User: The target is 27-O-demethylrifamycin SV methyltransferase from Chlamydiota: MNSNSENHGLSLISNQEENIYSVGMSTGGIAEIRMARALPNRHILATNIELEGANFAQHQIEQASLSDRIKVKIEDIAKPLPYADESFDFVYARLVLHYLPKPDLQNALQELHRILKSTGRIFVIVRSAACLEAQEGYYNPKNGMTTYTSKNGDTYNRYFHSEDSICDFLKSVGFYIKHIKTYDEQLCIDFQRTKPSNNIDNLIEVYASKSLEKNL
The starting binder is a nanobody: QVQLVESGGGLVQAGGSLRLSCAASGFTVSKHSMRWYRQAPGKEREWVAAIYKHRRSTYYADSVKGRFTISRDNAKNTVYLQMNSLKPEDTAVYYCNVVMSIRWGEGEEYWGQGTQVTVSA

Predicted starting complex, target first:
């Protein structure tokens, strides 16, 4: 089962964009493997905060014979990153930034802006405030987070965005918005993408650049 | 050959000021983002301030915002940390830092030896 938001993000990565920073790597490394296969010289640095998910994705990358071009790391993007200025062509940030409360999100976006080349681009997918969980949860206006409990009793914290809020964050660190779209998507709950979620997620897609070179 | 040498630390009373210097060699400070960190005894090293290259945009940890100012002098190849309204909680070894690319997907962090700042009550 293919993700429309993933397909949209991958279609935005051009053949000029060879060095990719992928934040909160996809389940099983699917998006990252697709990025690498789309261009023979493409390199992806993929991050995960959890060791178990990182180990599973690493195994899948090895099975695909892509270990030379996809690196997997455990990183907290709310802290300063160990990469030089202007190291990456593209940042792929799908379904990850909504885990960050306001101050952490600001810090993360500043670092993502720093590590991008001047011609660099960013793709963002976040959950919107139209999601059912945002309406049923407990909202904390000081940090922007909503706390909610799943059917299984697990407690989650998410920053459910509006189009204005995620765009304001991106603009505040110097990004120029190229497009923004809001749409529904049914996501999968399993690594192999064979079991759709019971919920429809309302997603905000943002594509932005570090410079105004789009006026070419 | 990249070197960072911090100086300007010392003992100061609460409410006082100090200016730390980070003299760089082996690279040009204006072409790289530069950072200050600190490490108090028994604590993890924490980020304090950053100055990004070209636009001189500056960013600060919440604990020092409004009291500390990072700047650079490109002619002297030096980065500064002006510390005002110092508190005992600011007592730490202060380090400057730069990250350089060494190969795809890898950065190498360079650190100075640090300079001790001690703020007495």
């Amino acid at each position: 089962m293919n993700s429309n938001s993933e397909n949209h993000g991958l279609s935005l990565i051009s053949n000029q964009e060879e060095n990719i920073y992928s934040v909160g790597m996809s389940t099983g490394g699917i998006a990252e493997i697709r990025m690498a296969r789309a261009l023979p010289n493409r390199h992806i640095l993929a991050t995960n905060i959890e060791l178990e998910g990182a180990n599973f994705a690493q195994h899948q990358i090895e099975q695909a014979s892509l270990s030379d071009r996809i690196k997997v790391k455990i990183e907290d993007i709310a802290k300063p990153l160990p990469y030089a200025d202007e190291s990456f062509d593209f940042v792929y940030a799908r379904l990850v930034l909504h885990y960050l409360p306001k101050p952490d999100l600001q810090n993360a976006l500043q670092e993502l802006h720093r590590i991008l080349k001047s011609t660099g681009r960013i793709f963002v997918i976040v959950r919107s405030a139209a999601c059912l969980e945002a309406q049923e949860g407990y909202y904390n206006p000081k940090n922007g987070m909503t706390t909610y409990t799943s059917k299984n009793g697990d407690t989650y914290n998410r920053y459910f965005h509006s189009e204005d809020s995620i765009c304001d964050f991106l603009k505040s660190v110097g990004f120029y918005i190229k497009h923004i779209k809001t749409y529904d998507e049914q996501l999968c709950i399993d690594f192999q993408r064979t079991k759709p979620s019971n919920n429809i997620d309302n997603l905000i897609e943002v594509y932005a650049s570090k410079s105004l070179e789009k006026n070419l | 050959q990249v070197q960072l040498v911090e100086s300007g630390g010392g003992l100061v009373q609460a409410g006082g000021s100090l200016r730390l210097s980070c003299a760089a060699s082996g690279f040009t400070v204006s072409k790289h983002s530069m950072r200050w960190y600190r490490q108090a005894p028994g604590k993890e090293r924490e980020w304090v301030a950053a100055i990004y290259k070209h636009r001189r945009s500056t960013y600060y940890a919440d604990s020092v915002k409004g009291r500390f100012t990072i700047s650079r002098d490109n002619a002297k190849n030096t980065v500064y940390l002006q510390m005002n309204s110092l508190k005992p909680e600011d007592t730490a070894v202060y380090y400057c830092n730069v990250v350089m690319s060494i190969r795809w997907g890898e950065g190498e962090e360079y650190w100075g030896q640090g300079t001790q700042v001690t703020v007495s009550a």
Where do they meet?

Model: The site spans the target's Pro80–Phe88 loop, helical Gln110, Glu111 and Arg114, and strand residues Asn19, His43, Ile44, Leu45 and Lys71. Nanobody numbering is sequential. All structures and outcomes here are computed, with no experiment behind them.

User: In the first round, what does Ser33Gly+Glu106Met do to target engagement?

Model: Probably much weaker engagement, with no reliable pose. The binder's Ser33 in CDR1 hydrogen-bonds to target Asp85 through side chain and backbone, while Glu106 in CDR3 forms a salt bridge with target Lys71. The mutations remove both hydroxyl and charge, and either loss could matter.

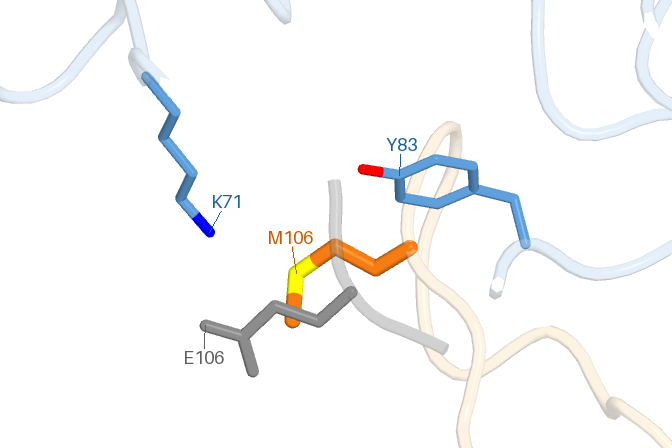
Glu106Met overlaid on the earlier pose near Lys71 and Tyr83, with the old side chain gray, the new orange and target residues blue. Each close-up shows one of several predicted models, with close polar atoms joined by dashes; some don't hold up in repeat predictions, and the text doesn't count them.

User: Is the interaction likely to be reinforced by Arg55Gly+Gly105Phe?

Model: Yes, likely reinforced, making this the running best. In CDR3, Gly105 only grazes the target, whereas phenylalanine nestles against target Asn19, His43, Ile44, Leu45, Lys71 and Phe88. The binder's Trp104 gives up target Ile44 and Lys71 but gains a backbone hydrogen bond to Asn19. Position 55 in CDR2 has no stable contact either way, so filling this largely hydrophobic patch is the likelier cause.

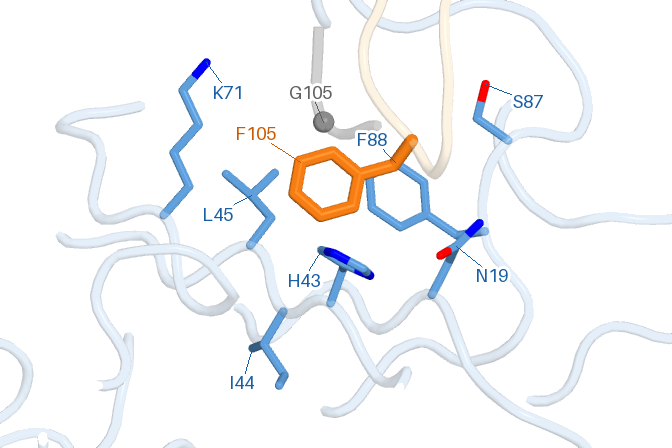
Gly105Phe among target Asn19, His43, Ile44, Leu45, Lys71 and Phe88.

User: Is Ser33Ala+Val99Met likely to gain or lose affinity?

Model: Likely to lose a great deal; no pose is convincing. Alanine lacks the hydroxyl that bonds to target Asp85. The binder's Val99 in CDR3 rests on target Pro82, Tyr83 and Ala84, where longer methionine may not fit.

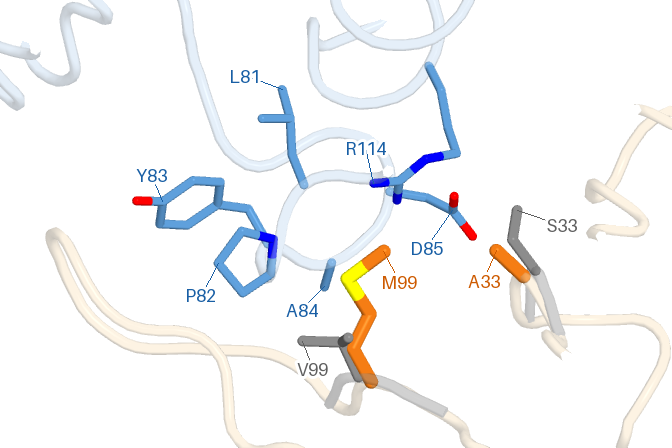
Val99Met and Ser33Ala overlaid on the earlier pose beside target Pro82–Asp85 and Arg114.

User: How does Tyr52Phe+Phe105Ser affect complex formation?

Model: It is predicted to be strongly disfavoured, leaving the pose uncertain. The binder's Tyr52 in CDR2 lies against target Gln110 and Arg114 and hydrogen-bonds to Glu111. Phenylalanine cannot make that bond, and little serine presumably leaves the patch at 105 unfilled.

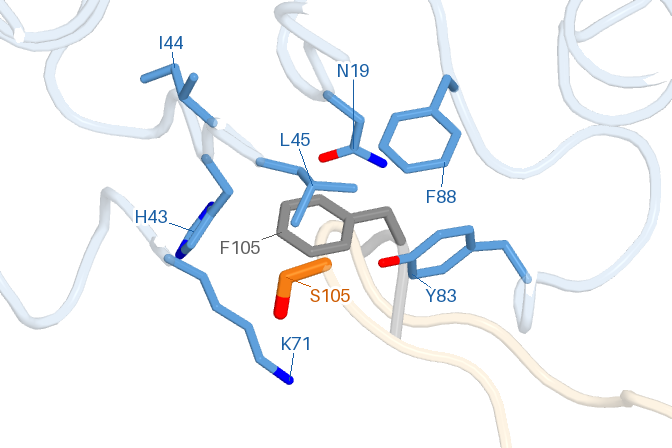
Phe105Ser overlaid on the earlier pose near target His43, Leu45, Lys71 and Phe88.

User: Does Ser33Lys+Arg35Leu+Lys53Tyr+Gly107Ile compromise binding relative to the running best?

Model: Yes, severely in the prediction, which finds no dependable pose. The binder's Arg35 in CDR1 touches target Pro80, hydrogen-bonds to Leu81's backbone and pairs with Glu111. Leucine can make neither polar link. Binder positions 33 and 53, beside target Asp85, and 107, near Pro82, also grow bulkier, so the blame cannot be placed.

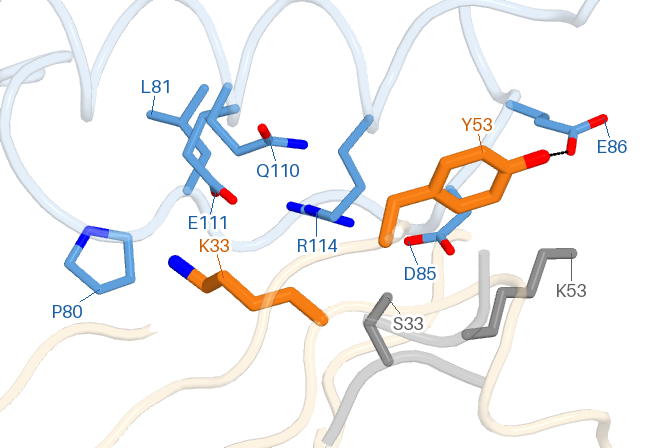
Ser33Lys and Lys53Tyr near target Asp85, Glu86, Glu111 and Arg114.

User: What is the consequence of His32Asn+Phe105Trp for engagement?

Model: Probably much weaker engagement. Tryptophan keeps only target Lys71 of phenylalanine's partners, suggesting the larger ring fits poorly. The pose shifts, separating the binder's Arg35 from target Pro80 and its Tyr52 from target Gln110 and Glu111. In CDR1, His32Asn gives up just a faint touch on target Asp85.

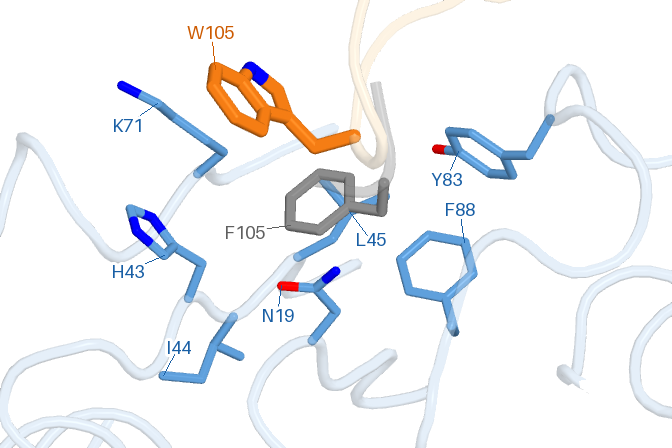
Phe105Trp with target His43, Leu45, Lys71 and Phe88.

User: Would Tyr59Ala+Phe105Leu reinforce the interaction?

Model: No, it is likely undermined, though less drastically. Leucine retains target Leu45 and Lys71 but misses the rest of the patch. In CDR2, alanine loses Tyr59's packing and hydrogen bond with target Gln110. Both losses plausibly contribute.

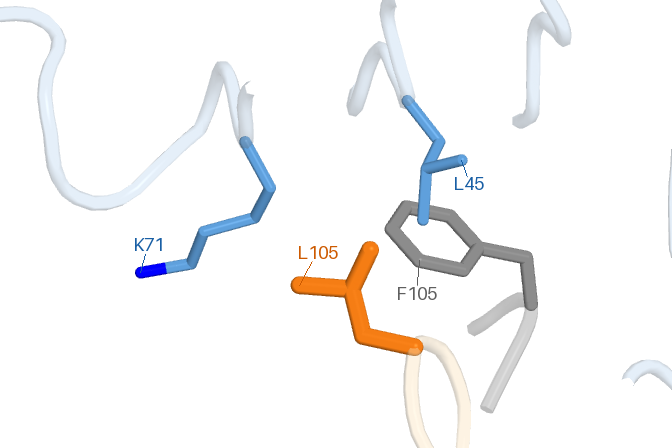
Phe105Leu beside target Leu45 and Lys71, with the old binder overlaid on the new pose.

User: Should Ser33Tyr+Tyr59Phe gain or lose affinity?

Model: It is likely to lose heavily, and its placement is unresolved. Tyrosine at 33 has a hydroxyl, but probably too far out to copy serine's bond to target Asp85. Phenylalanine at 59 cannot hydrogen-bond to target Gln110.

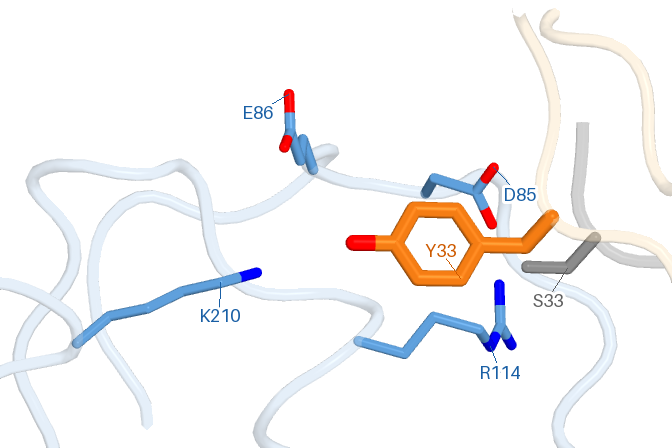
Ser33Tyr near target Asp85, Glu86, Arg114 and Lys210.

User: What is the outlook for complex formation with Ser33Glu+Tyr59Phe?

Model: It is predicted to be sharply disfavoured, without a trustworthy pose. Glutamate would put negative charge beside target Asp85. Since this round and the previous one share Tyr59Phe, neither isolates position 33.

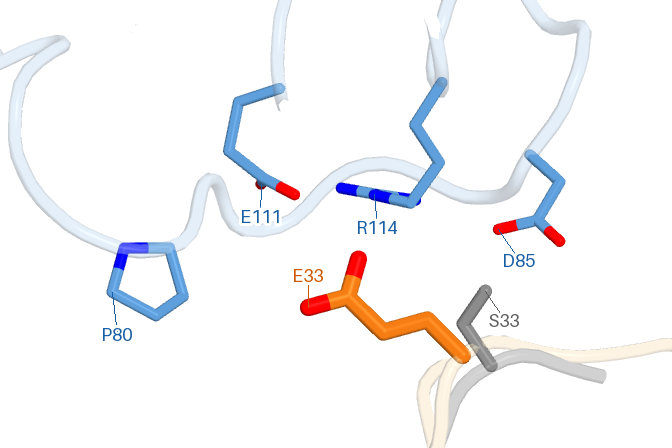
Ser33Glu near target Pro80, Asp85, Glu111 and Arg114.

User: Does Arg35Ser+Tyr52Arg+Tyr59Asp+Phe105Tyr compromise binding?

Model: Yes, badly, according to the prediction, and no clear pose emerges. The binder loses the arginine and both tyrosines that meet target Gln110 and Glu111. Tyrosine at 105 adds a hydroxyl to a greasy patch, but cannot be judged amid so much change.

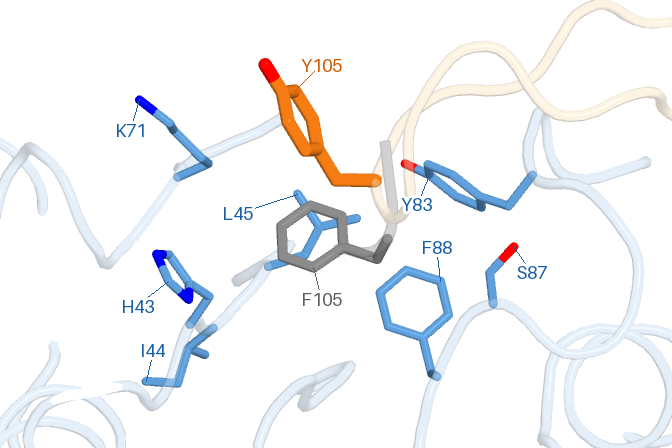
Phe105Tyr near target His43, Leu45, Lys71 and Phe88.

User: What happens to engagement with Phe105Val+Glu109Asp?

Model: It probably becomes far weaker, with the pose in doubt. Valine is hydrophobic but seems too short to span the patch. The binder's Glu109 in CDR3 leans on target Pro82, which shorter aspartate may not reach.

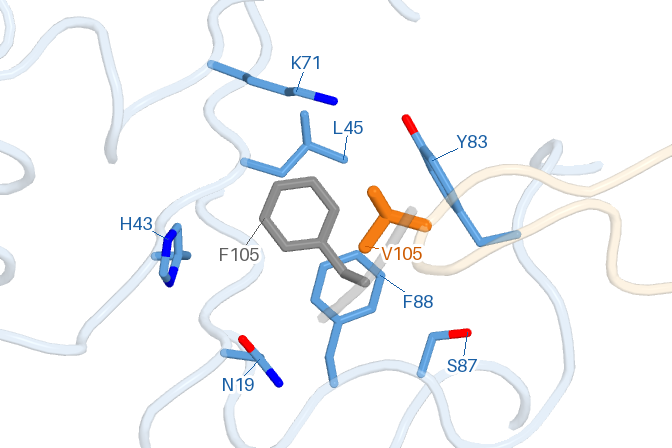
Phe105Val near target Asn19, His43, Leu45, Lys71 and Phe88.

User: Is Lys53Ser+Tyr59Phe+Phe105Gln+Glu109Asp likely to reinforce the interaction?

Model: No, it is likely much undermined, with no settled pose. Glutamine offers a polar amide where a ring met target Leu45 and Phe88. The other mutations alter side chains touching target Asp85, Gln110 and Pro82, so the damage may be shared.

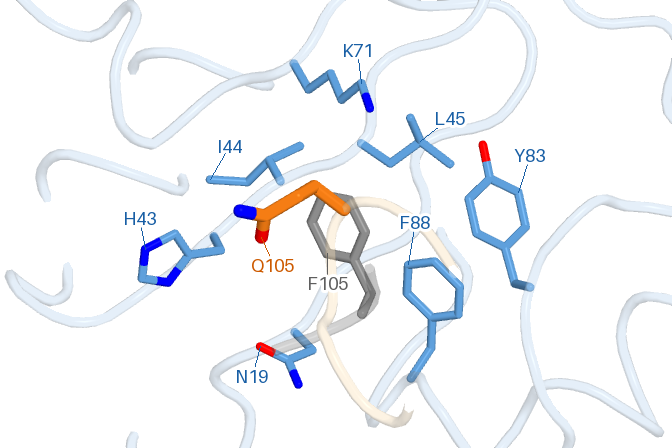
Phe105Gln overlaid on the earlier pose near target His43, Leu45, Lys71 and Phe88.

User: Which way does affinity go with Arg35Ala+Val99Asp+Phe105Gly+Glu109Asn?

Model: Likely far down, and no pose is credible. The binder sheds Arg35's polar links and Phe105's ring, shortens the side chain on target Pro82, and brings a charge to target Tyr83 and Ala84. The starting design tolerates Gly105, so that mutation alone probably doesn't explain the lost pose.

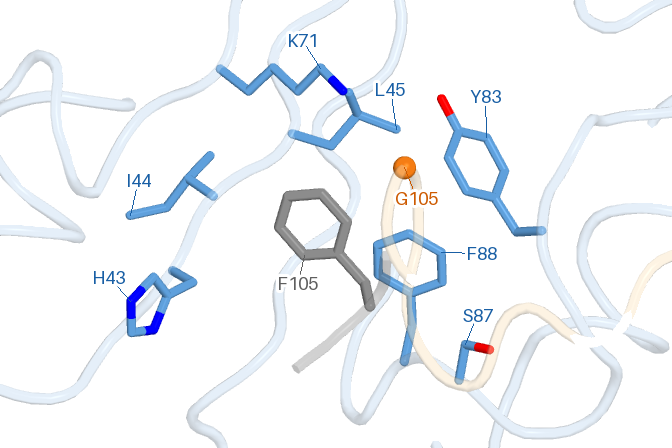
Phe105Gly overlaid on the earlier pose near target His43, Leu45, Lys71 and Phe88.

User: How does complex formation respond to His54Ile+Ser101Ala?

Model: It is predicted to be favoured, and this becomes the running best. In CDR2, His54's hydrogen bond to target Glu86 gives way to isoleucine packing on that residue. In CDR3, Ser101 skims target Ala84 and Ser87, and alanine skims only Ala84. These small contact changes don't clearly explain the gain.

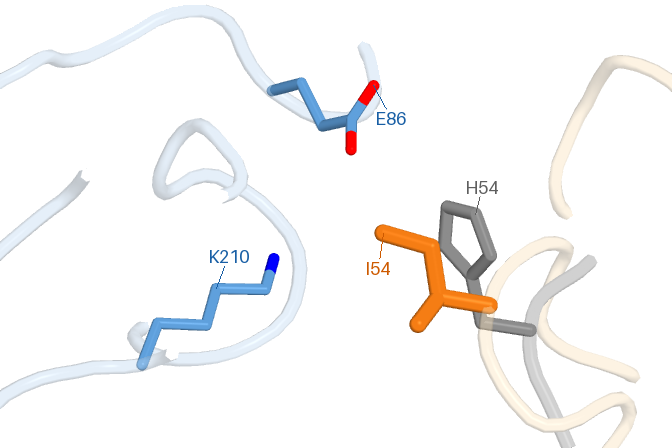
His54Ile beside target Glu86 and Lys210.

User: Does Ile54Phe+Gly55Arg+Val99Ile+Met100Pro compromise binding?

Model: Yes, the predicted setback is large. Phe54 loses target Glu86, Arg55 finds no stable partner, and Ile99 keeps valine's contacts. Pro100 drops a light touch on target Ala84 and may reshape CDR3: the binder's Trp104 loses its bond to target Asn19 and meets Asp68 and Arg69, while its Glu109 leaves target Pro82.

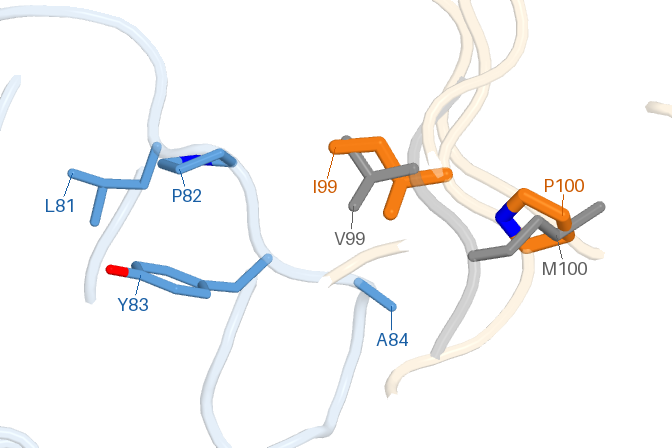
Val99Ile and Met100Pro beside target Leu81–Ala84.

User: What does Lys53Val+Ser57Ala+Val99Ala+Gly107Ser mean for engagement?

Model: Probably stronger engagement, giving a new running best. Where Gly107 only brushes the target, serine packs on target Tyr83 and hydrogen-bonds to Ala84's backbone. That may offset Ala99 keeping only Tyr83, and Val53 giving up lysine's latest contact, a salt bridge with target Glu86. Position 57 in CDR2 has no lasting contact either way. No single mutation can be credited.

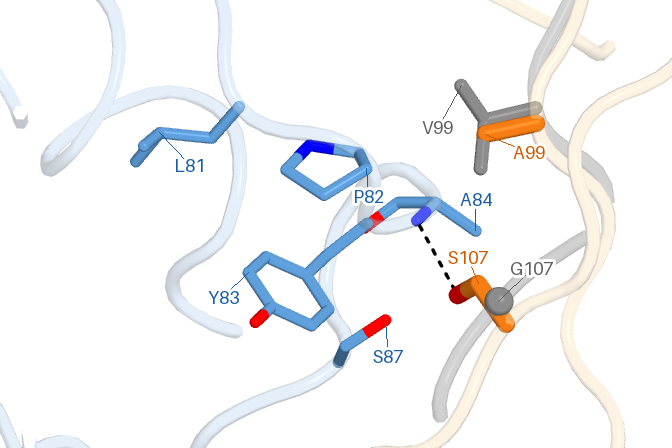
Val99Ala and Gly107Ser beside target Pro82, Tyr83, Ala84 and Ser87.

User: Which design is best overall?

Model: That last one, predicted to be far better than the start, with a confidently modelled interface. It carries Arg55Gly+Gly105Phe, His54Ile+Ser101Ala and Lys53Val+Ser57Ala+Val99Ala+Gly107Ser.
Its sequence is: QVQLVESGGGLVQAGGSLRLSCAASGFTVSKHSMRWYRQAPGKEREWVAAIYVIGRATYYADSVKGRFTISRDNAKNTVYLQMNSLKPEDTAVYYCNVAMAIRWFESEEYWGQGTQVTVSA

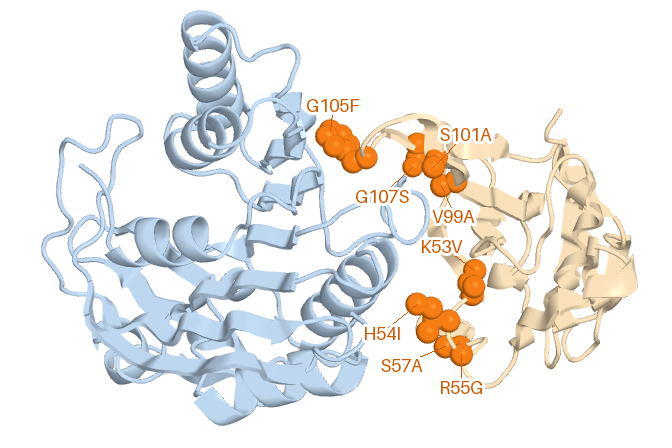
The final complex, with the target pale blue, the binder pale orange and side chains that differ from the start as orange spheres.

User: What does this target want from a binder?

Model: The predictions favor phenylalanine at binder position 105, covering target His43, Ile44, Leu45, Lys71 and Phe88, with Trp104 alongside on His43. They also favor keeping the binder's polar anchors: Ser33 on target Asp85, Arg35 on target Leu81 and Glu111, and Tyr52 on target Glu111 and Arg114. The binder's Tyr59, Trp47 and Glu109 pack on target Gln110, Pro80 and Pro82 respectively. Against target Tyr83, small side chains suit binder positions 99 and 107, with Ser107 adding a hydrogen bond to Ala84.

The predictions argue against replacing Ser33, Arg35, Phe105 or either tyrosine, and against extra bulk or charge at 99 or proline at 100. Every round combines mutations, so these preferences remain inferences.